# Nanobody variants against an HPt domain-containing protein

The target is an HPt domain-containing protein from the Terrabacteria group.

Target sequence: MNLKECYKKLGGDYDEVLTRLYSEDMIRRFLIKFLNDGTYKLLLEKLEAQDYQEAFRAAHTLKGICDNLGLSNLRKSSSMLTEALRPGDPSEDLVVLRNQVCIDYEQAVAAIQALG

Starting nanobody, with both chains numbered sequentially: DVQLVESGGGLVQPGGSLRLSCAASGFLYRINEMGWFRQAPGKEREFIGAIDWSTGSTYYAISERGRFTISRDNSKNTLYLQMNSLRPEDTAVYYCAAIEFSVSLDRGGSITIYWGQGTLVTVSS

Here is the predicted structure of the unmutated complex.
């Protein structure tokens, strides 16, 4: 699978990401860094522990990583979770929002791992 | 603010070698990677290779194998490009680049790329 096909699965704009990162080699490098990034795991741990302040920080960081790399499906779900965790807002159904992040994360990981 | 200053370019004969340097200064604490690009007249800027600034791990463009080596000196915040077996096709302006990831609560994440002014390498008889 090439980068264009990968970005279709990620819901992102390949040409926009190429403009920001200047080469496919750089894009591939940062996608591999994403596979090894601990933010998703930290988010799940903090949600499990009901540490919503730290879960908010992790969700916001995950959203930022997705912005950087053009992981637009995961960016959208992590953004929704970030807003539900934002201090001063009423709680929404965090289980539904967390589950959508998990779905999008696993799909992103699968797409990146399938790169040729 | 990050500043990059390349040096070491010049005229070299085919088959020769040249070592480029890139001195980095300023607010370097958020720089994730540094790398080398080049741009030949009338062509697009081309990636050569990069180094993860924290781990020292290097990687190279698929098209650039065996002739170019990237290294660093962390004590001097300096990036190097060793170029061997140079060919006329290597004639270009060579650029140092530094990449910063940033995350803010207001905007989420962003990528900033800092460029040097470039150093000219000419490979000609």

However plausible they appear, all structures and binding effects described here are computed predictions, not measurements.

## S102N

Ser102, in the binder's CDR3, only grazes target Asn68. The asparagine mutant is level with the starting design by the score, so the start remains the incumbent. Asn102 holds no steady contact, and shifts around binder Asp52 and Ile111 bring no net benefit.

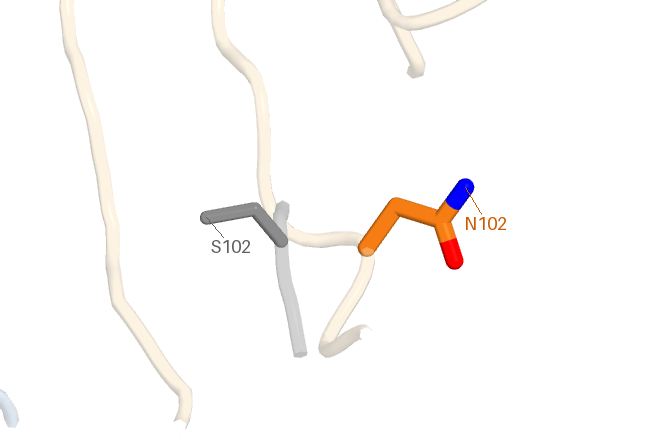
S102N, with the old side chain gray and the new orange; target residues, otherwise blue, are too distant to be drawn. Here and below, any dashes link polar atoms that lie close in one sampled model; only those that persist from model to model count as bonds in the text.

## R107N

Arg107 of CDR3 makes marginal contact with target Asp67. Replacing it with asparagine leaves predicted binding essentially unchanged, and the incumbent stays. Asn107 finds no lasting partner, and the lost positive charge apparently contributes little.

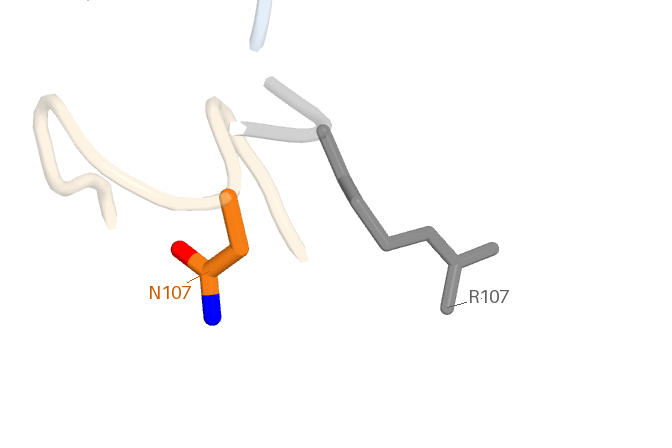
R107N, with no target residue near enough to be drawn.

## I111N

Ile111 of CDR3 rests against target Leu21 and Asn68. The mutant is predicted to bind far worse and is dropped. It yields no reliable pose, so its contacts are unknown, but a polar amide is probably a poor substitute for a hydrocarbon side chain beside the target's leucine.

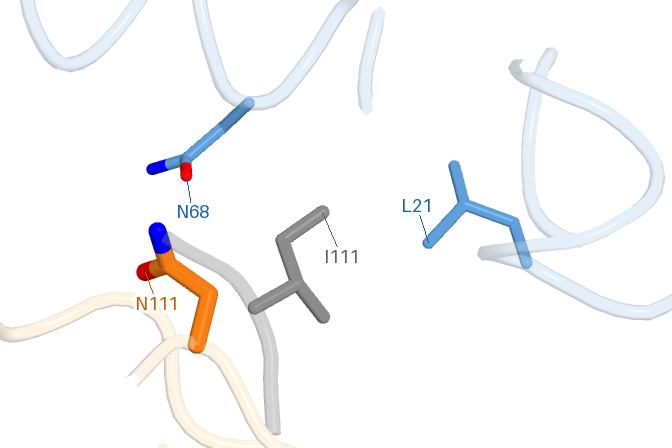
I111N overlaid on the incumbent's pose, beside target Leu21 and Asn68.

## E33D+L105H

Glu33 of CDR1 forms salt bridges with target Arg29 and Lys33 and touches Phe30. Leu105 of CDR3 lies against target Phe56 and His60, with a backbone hydrogen bond to the latter. By the score, the double mutant is comparable to the incumbent, which is retained. Asp33 keeps both bridges but leaves Phe30, while His105 moves to target Arg57. The edits may each be neutral or may offset one another.

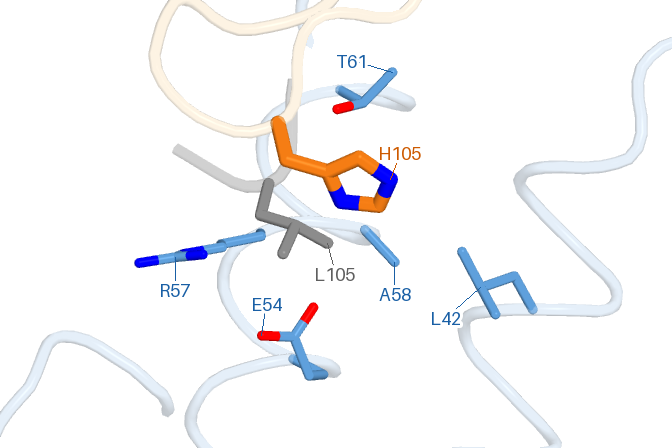
L105H near target Leu42, Glu54, Arg57, Ala58 and Thr61.

## G109S

Gly109 of CDR3 skims target Gly64, Asp67 and Asn68. Serine is superior by the score, and this mutant becomes the incumbent. Ser109 sits against Gly64 and hydrogen-bonds to Asp67. Binder Phe101 also reaches target Ile65, and binder Ser102 gains a backbone hydrogen bond to Asn68. The small polar side chain plausibly steadies this arrangement of the loop.

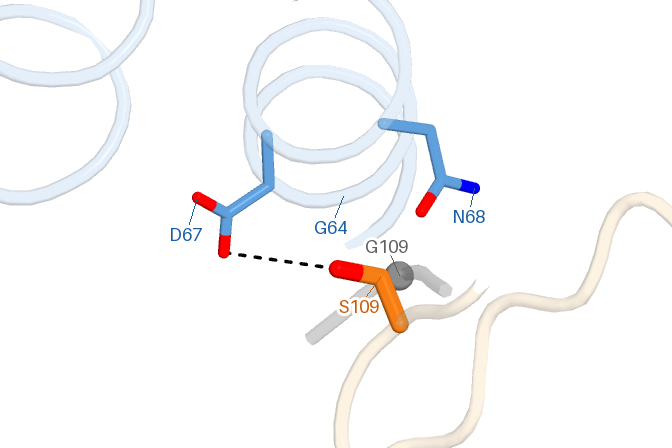
G109S beside target Gly64, Asp67 and Asn68.

## I51G+S109Y

Ile51 of CDR2 has no persistent target contact, whereas binder Ser109 engages target Gly64 and Asp67. Predicted binding is far worse with the two edits, and neither is kept. No dependable pose emerges. Tyrosine may crowd the interface, or glycine may undermine CDR2, but the effects cannot be separated.

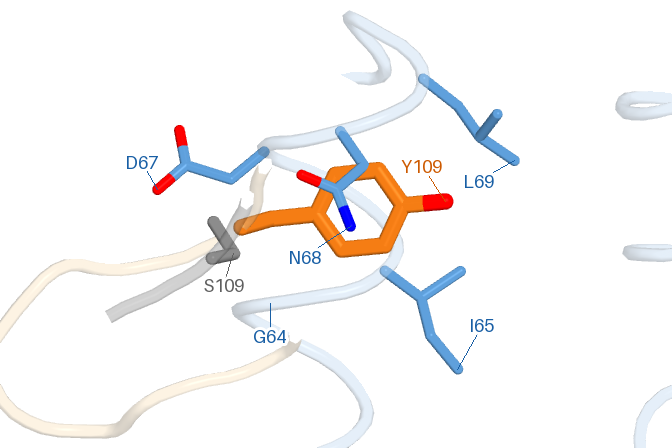
S109Y overlaid on the incumbent's pose, near target Gly64, Ile65, Asp67, Asn68 and Leu69.

## V103S

Val103 of CDR3 leans on target Gly64. The serine mutant is inferior by the score and does not displace the incumbent. Ser103 contacts target Ile65 instead, binder Ser109 loses its hydrogen bond to target Asp67, and binder Phe101 leaves target Leu69. In this background, serine seems to disturb the loop without finding a polar partner.

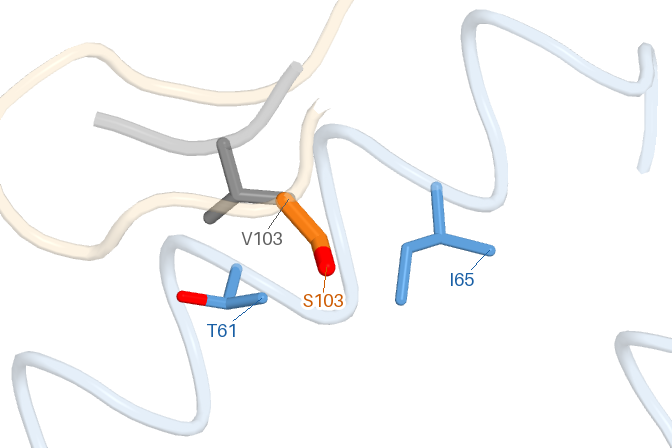
V103S near target Thr61 and Ile65.

## V103S+S109G

The incumbent's Val103 and Ser109 both touch target Gly64, and Ser109 also bonds to target Asp67. This mutant is predicted to bind better and takes over as incumbent. Ser103 now hydrogen-bonds to target Asp37, while Gly109 makes only glancing contacts. Binder Phe101 trades target Asn68 for Lys33, and binder Leu105 reaches target Leu42.

With Gly109 restored, V103S is the only difference from the start. It is thus favorable alongside Gly109 but unfavorable alongside Ser109, perhaps because glycine lets CDR3 settle where Ser103 can reach Asp37.

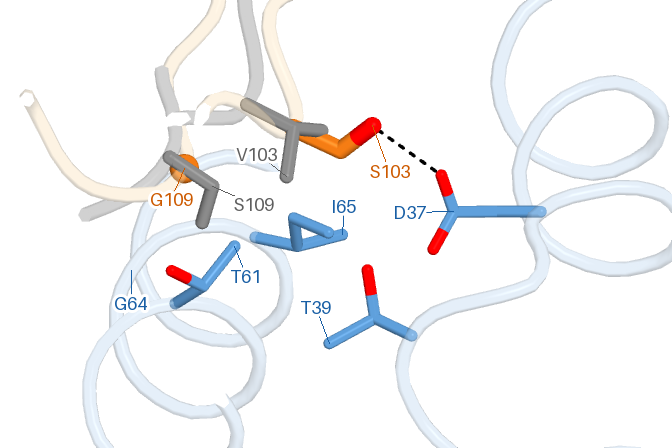
V103S+S109G with target Asp37, Thr39, Thr61, Gly64 and Ile65.

## G109R

Binder Gly109 lightly brushes target Thr61, Gly64, Ile65 and Asn68. Arginine is far inferior by the score, so glycine stays. The mutant cannot be placed with confidence, and a likely cause is too little room for a long side chain against this target helix.

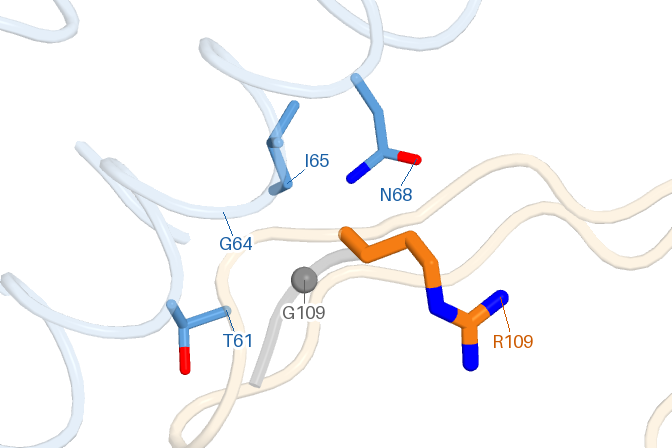
G109R overlaid on the incumbent's pose, with target Thr61, Gly64, Ile65 and Asn68.

## S102H+G108A

In CDR3, Ser102 grazes target Ile65 and Gly108 grazes target Thr61. The pair of edits is predicted to bind much worse and is discarded. Both new residues remain in marginal contact, but binder Ser103 loses its bond to target Asp37, and binder Phe101 leaves target Lys33. Either edit could be forcing CDR3 out of its favorable shape.

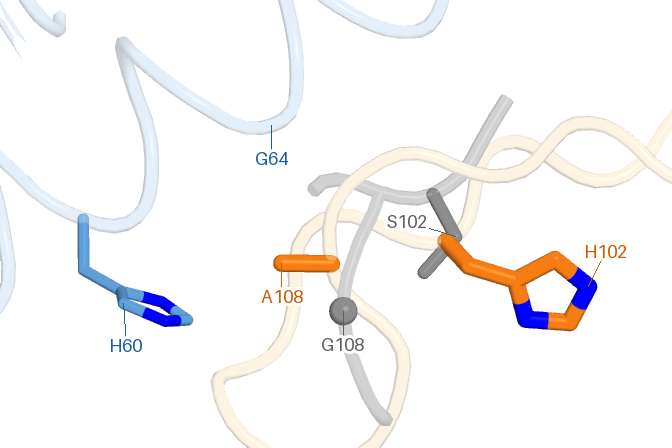
S102H+G108A near target His60 and Gly64.

## E33D

Binder Glu33 lies against target Arg29 and forms salt bridges with both Arg29 and Lys33. Aspartate is superior by the score, making this mutant the incumbent. Asp33 retains the Arg29 contacts but gives up the Lys33 bridge, while binder Asn32 now touches Lys33 and binder Asp52 packs against Arg29. The shorter acid may let CDR1 and CDR2 sit closer to the helix. The lack of gain from E33D+L105H could reflect His105 or that mutant's Val103 background.

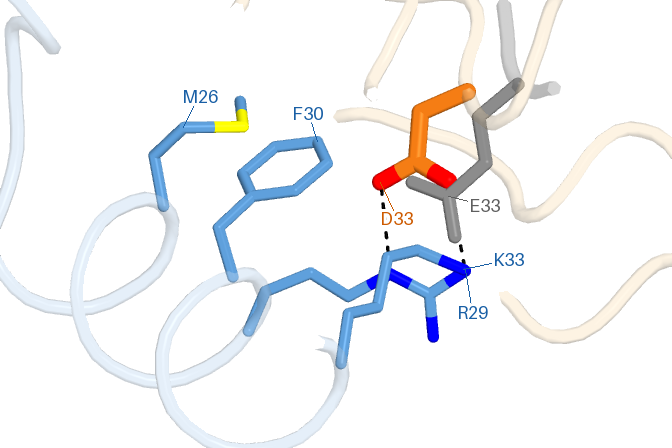
E33D among target Met26, Arg29, Phe30 and Lys33.

## A50T

Ala50 of CDR2 just reaches target Met26. With threonine, predicted binding is far worse, and the edit is rejected. Thr50 only skims target Met26 and Arg29, yet binder Asn32, Asp52 and Tyr59 lose their packing against target Lys33, Arg29 and Met26, respectively. The branched side chain probably displaces its neighbors, and new contacts with target Asp25 and Lys33 do not appear to compensate.

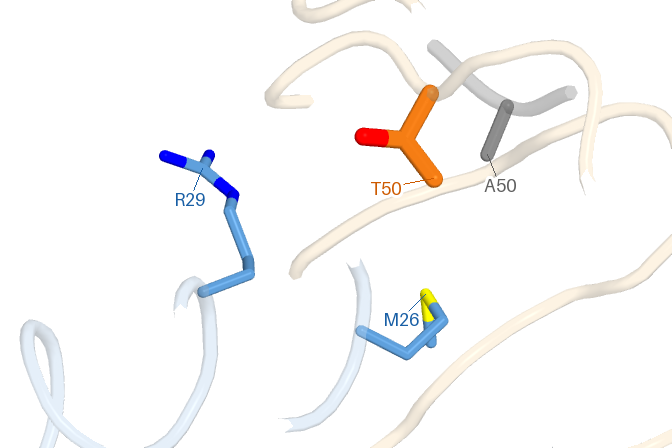
A50T beside target Met26 and Arg29.

## I111L

Binder Ile111 nestles among target Leu21, Phe30, Asn68 and Leu69, with a backbone hydrogen bond to Asn68. The leucine mutant is predicted to bind worse, leaving the incumbent in place. Leu111 keeps the other packing but loses Leu69 and the hydrogen bond. The site therefore seems to favor isoleucine's shape as well as its hydrophobicity.

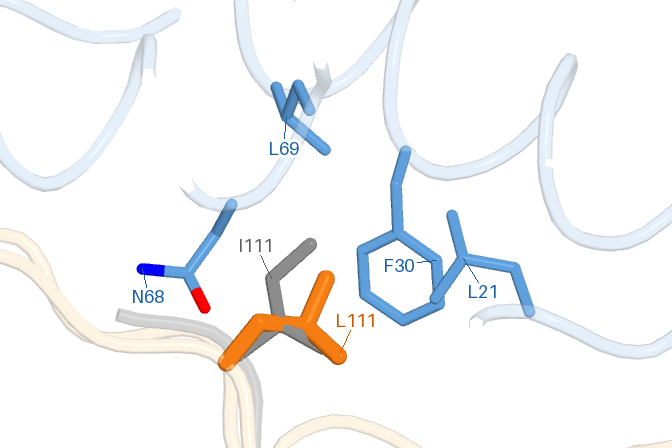
I111L among target Leu21, Phe30, Asn68 and Leu69.

## F101Y

Phe101 of CDR3 contacts target Phe30, Lys33, Asp37 and Ile65. The score scarcely distinguishes the mutant from the incumbent, and phenylalanine is kept. Tyr101 preserves those contacts, adds target Phe34 and hydrogen-bonds to Asp37. Binder Ser103 loses its own bond to Asp37, so one hydroxyl may simply replace another.

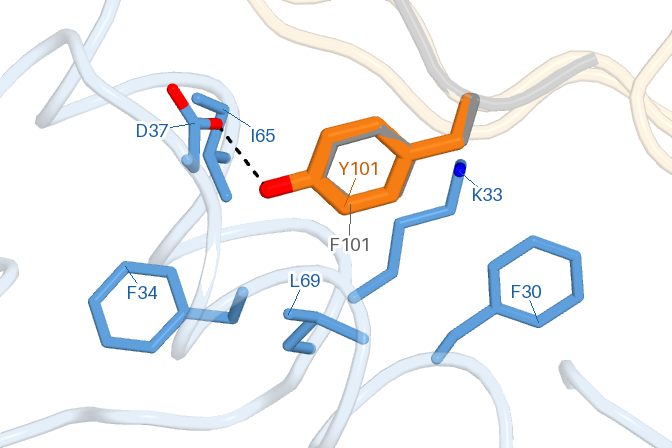
F101Y with target Phe30, Lys33, Phe34, Asp37, Ile65 and Leu69.

## N32D+S110P

Asn32 of CDR1 rests on target Lys33, and Ser110 of CDR3 brushes target Asn68. This mutant is far inferior by the score and is set aside. Asp32 forms a salt bridge with Lys33, and Pro110 remains peripheral. However, binder Phe101, Ser103 and Leu105 lose their respective contacts with target Ile65, Asp37 and Leu42. Proline could be distorting CDR3, although neither edit is tested alone.

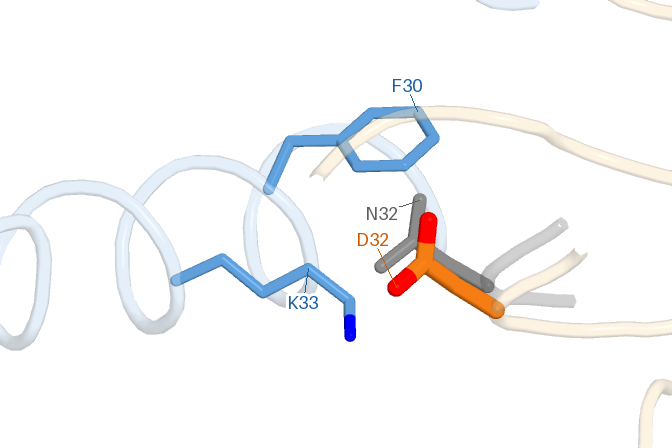
N32D near target Phe30 and Lys33.

## L105W

Binder Leu105 fits among target Leu42, Arg57, Ala58 and Thr61. The tryptophan mutant is predicted to bind far worse and is not carried forward. Trp105 lies against target Phe56, Arg57 and His60, and binder Asp106 loses its salt bridge to Arg57. The indole appears too large for leucine's niche and may pull the adjacent acid away.

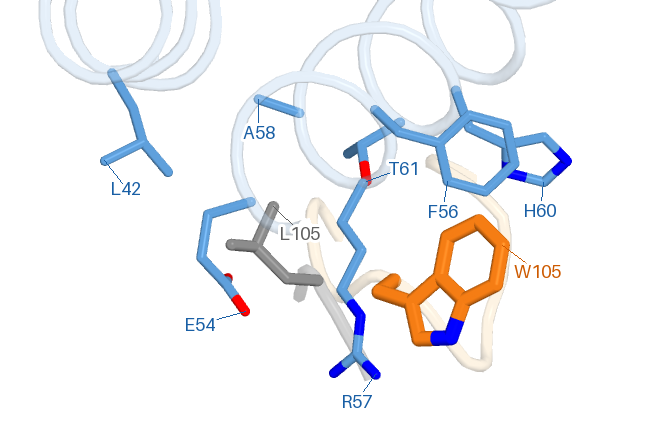
L105W near target Leu42, Phe56, Arg57, Ala58, His60 and Thr61.

## E33D+V103S

The best design overall differs from the start by E33D+V103S. It is predicted to bind far better than the start, with a confidently modelled interface.

Its sequence: DVQLVESGGGLVQPGGSLRLSCAASGFLYRINDMGWFRQAPGKEREFIGAIDWSTGSTYYAISERGRFTISRDNSKNTLYLQMNSLRPEDTAVYYCAAIEFSSSLDRGGSITIYWGQGTLVTVSS

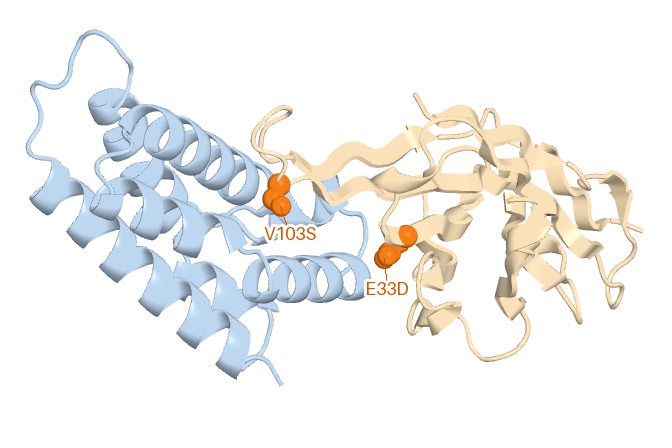
The whole complex, with the target pale blue, the binder pale orange and the E33D+V103S side chains as orange spheres.

The predictions favor a hydrophobic center in the binder: an aromatic ring at 101 against target Phe30 and Ile65, and isoleucine at 111 against target Leu21, Phe30 and Leu69. Binder Phe47, Tyr59 and Ile99 cover target Met26, while binder Phe37, Ile113 and Trp115 surround target Tyr22, although no mutant tests these positions.

Around this center, the preferred binder has Asp33 and Asp52 paired with target Arg29, and Ser103 bonded to target Asp37, provided that binder position 109 is glycine. Binder Leu105 fills the niche by target Leu42, with binder Asp106 bridging to target Arg57.

The predictions disfavor asparagine or leucine at binder position 111, bulky residues at 105 or 109, and even the modest enlargement to threonine at 50. Combined edits that restrict the CDR3 backbone also warrant caution, because an added contact appears to be worth little when it unseats that loop.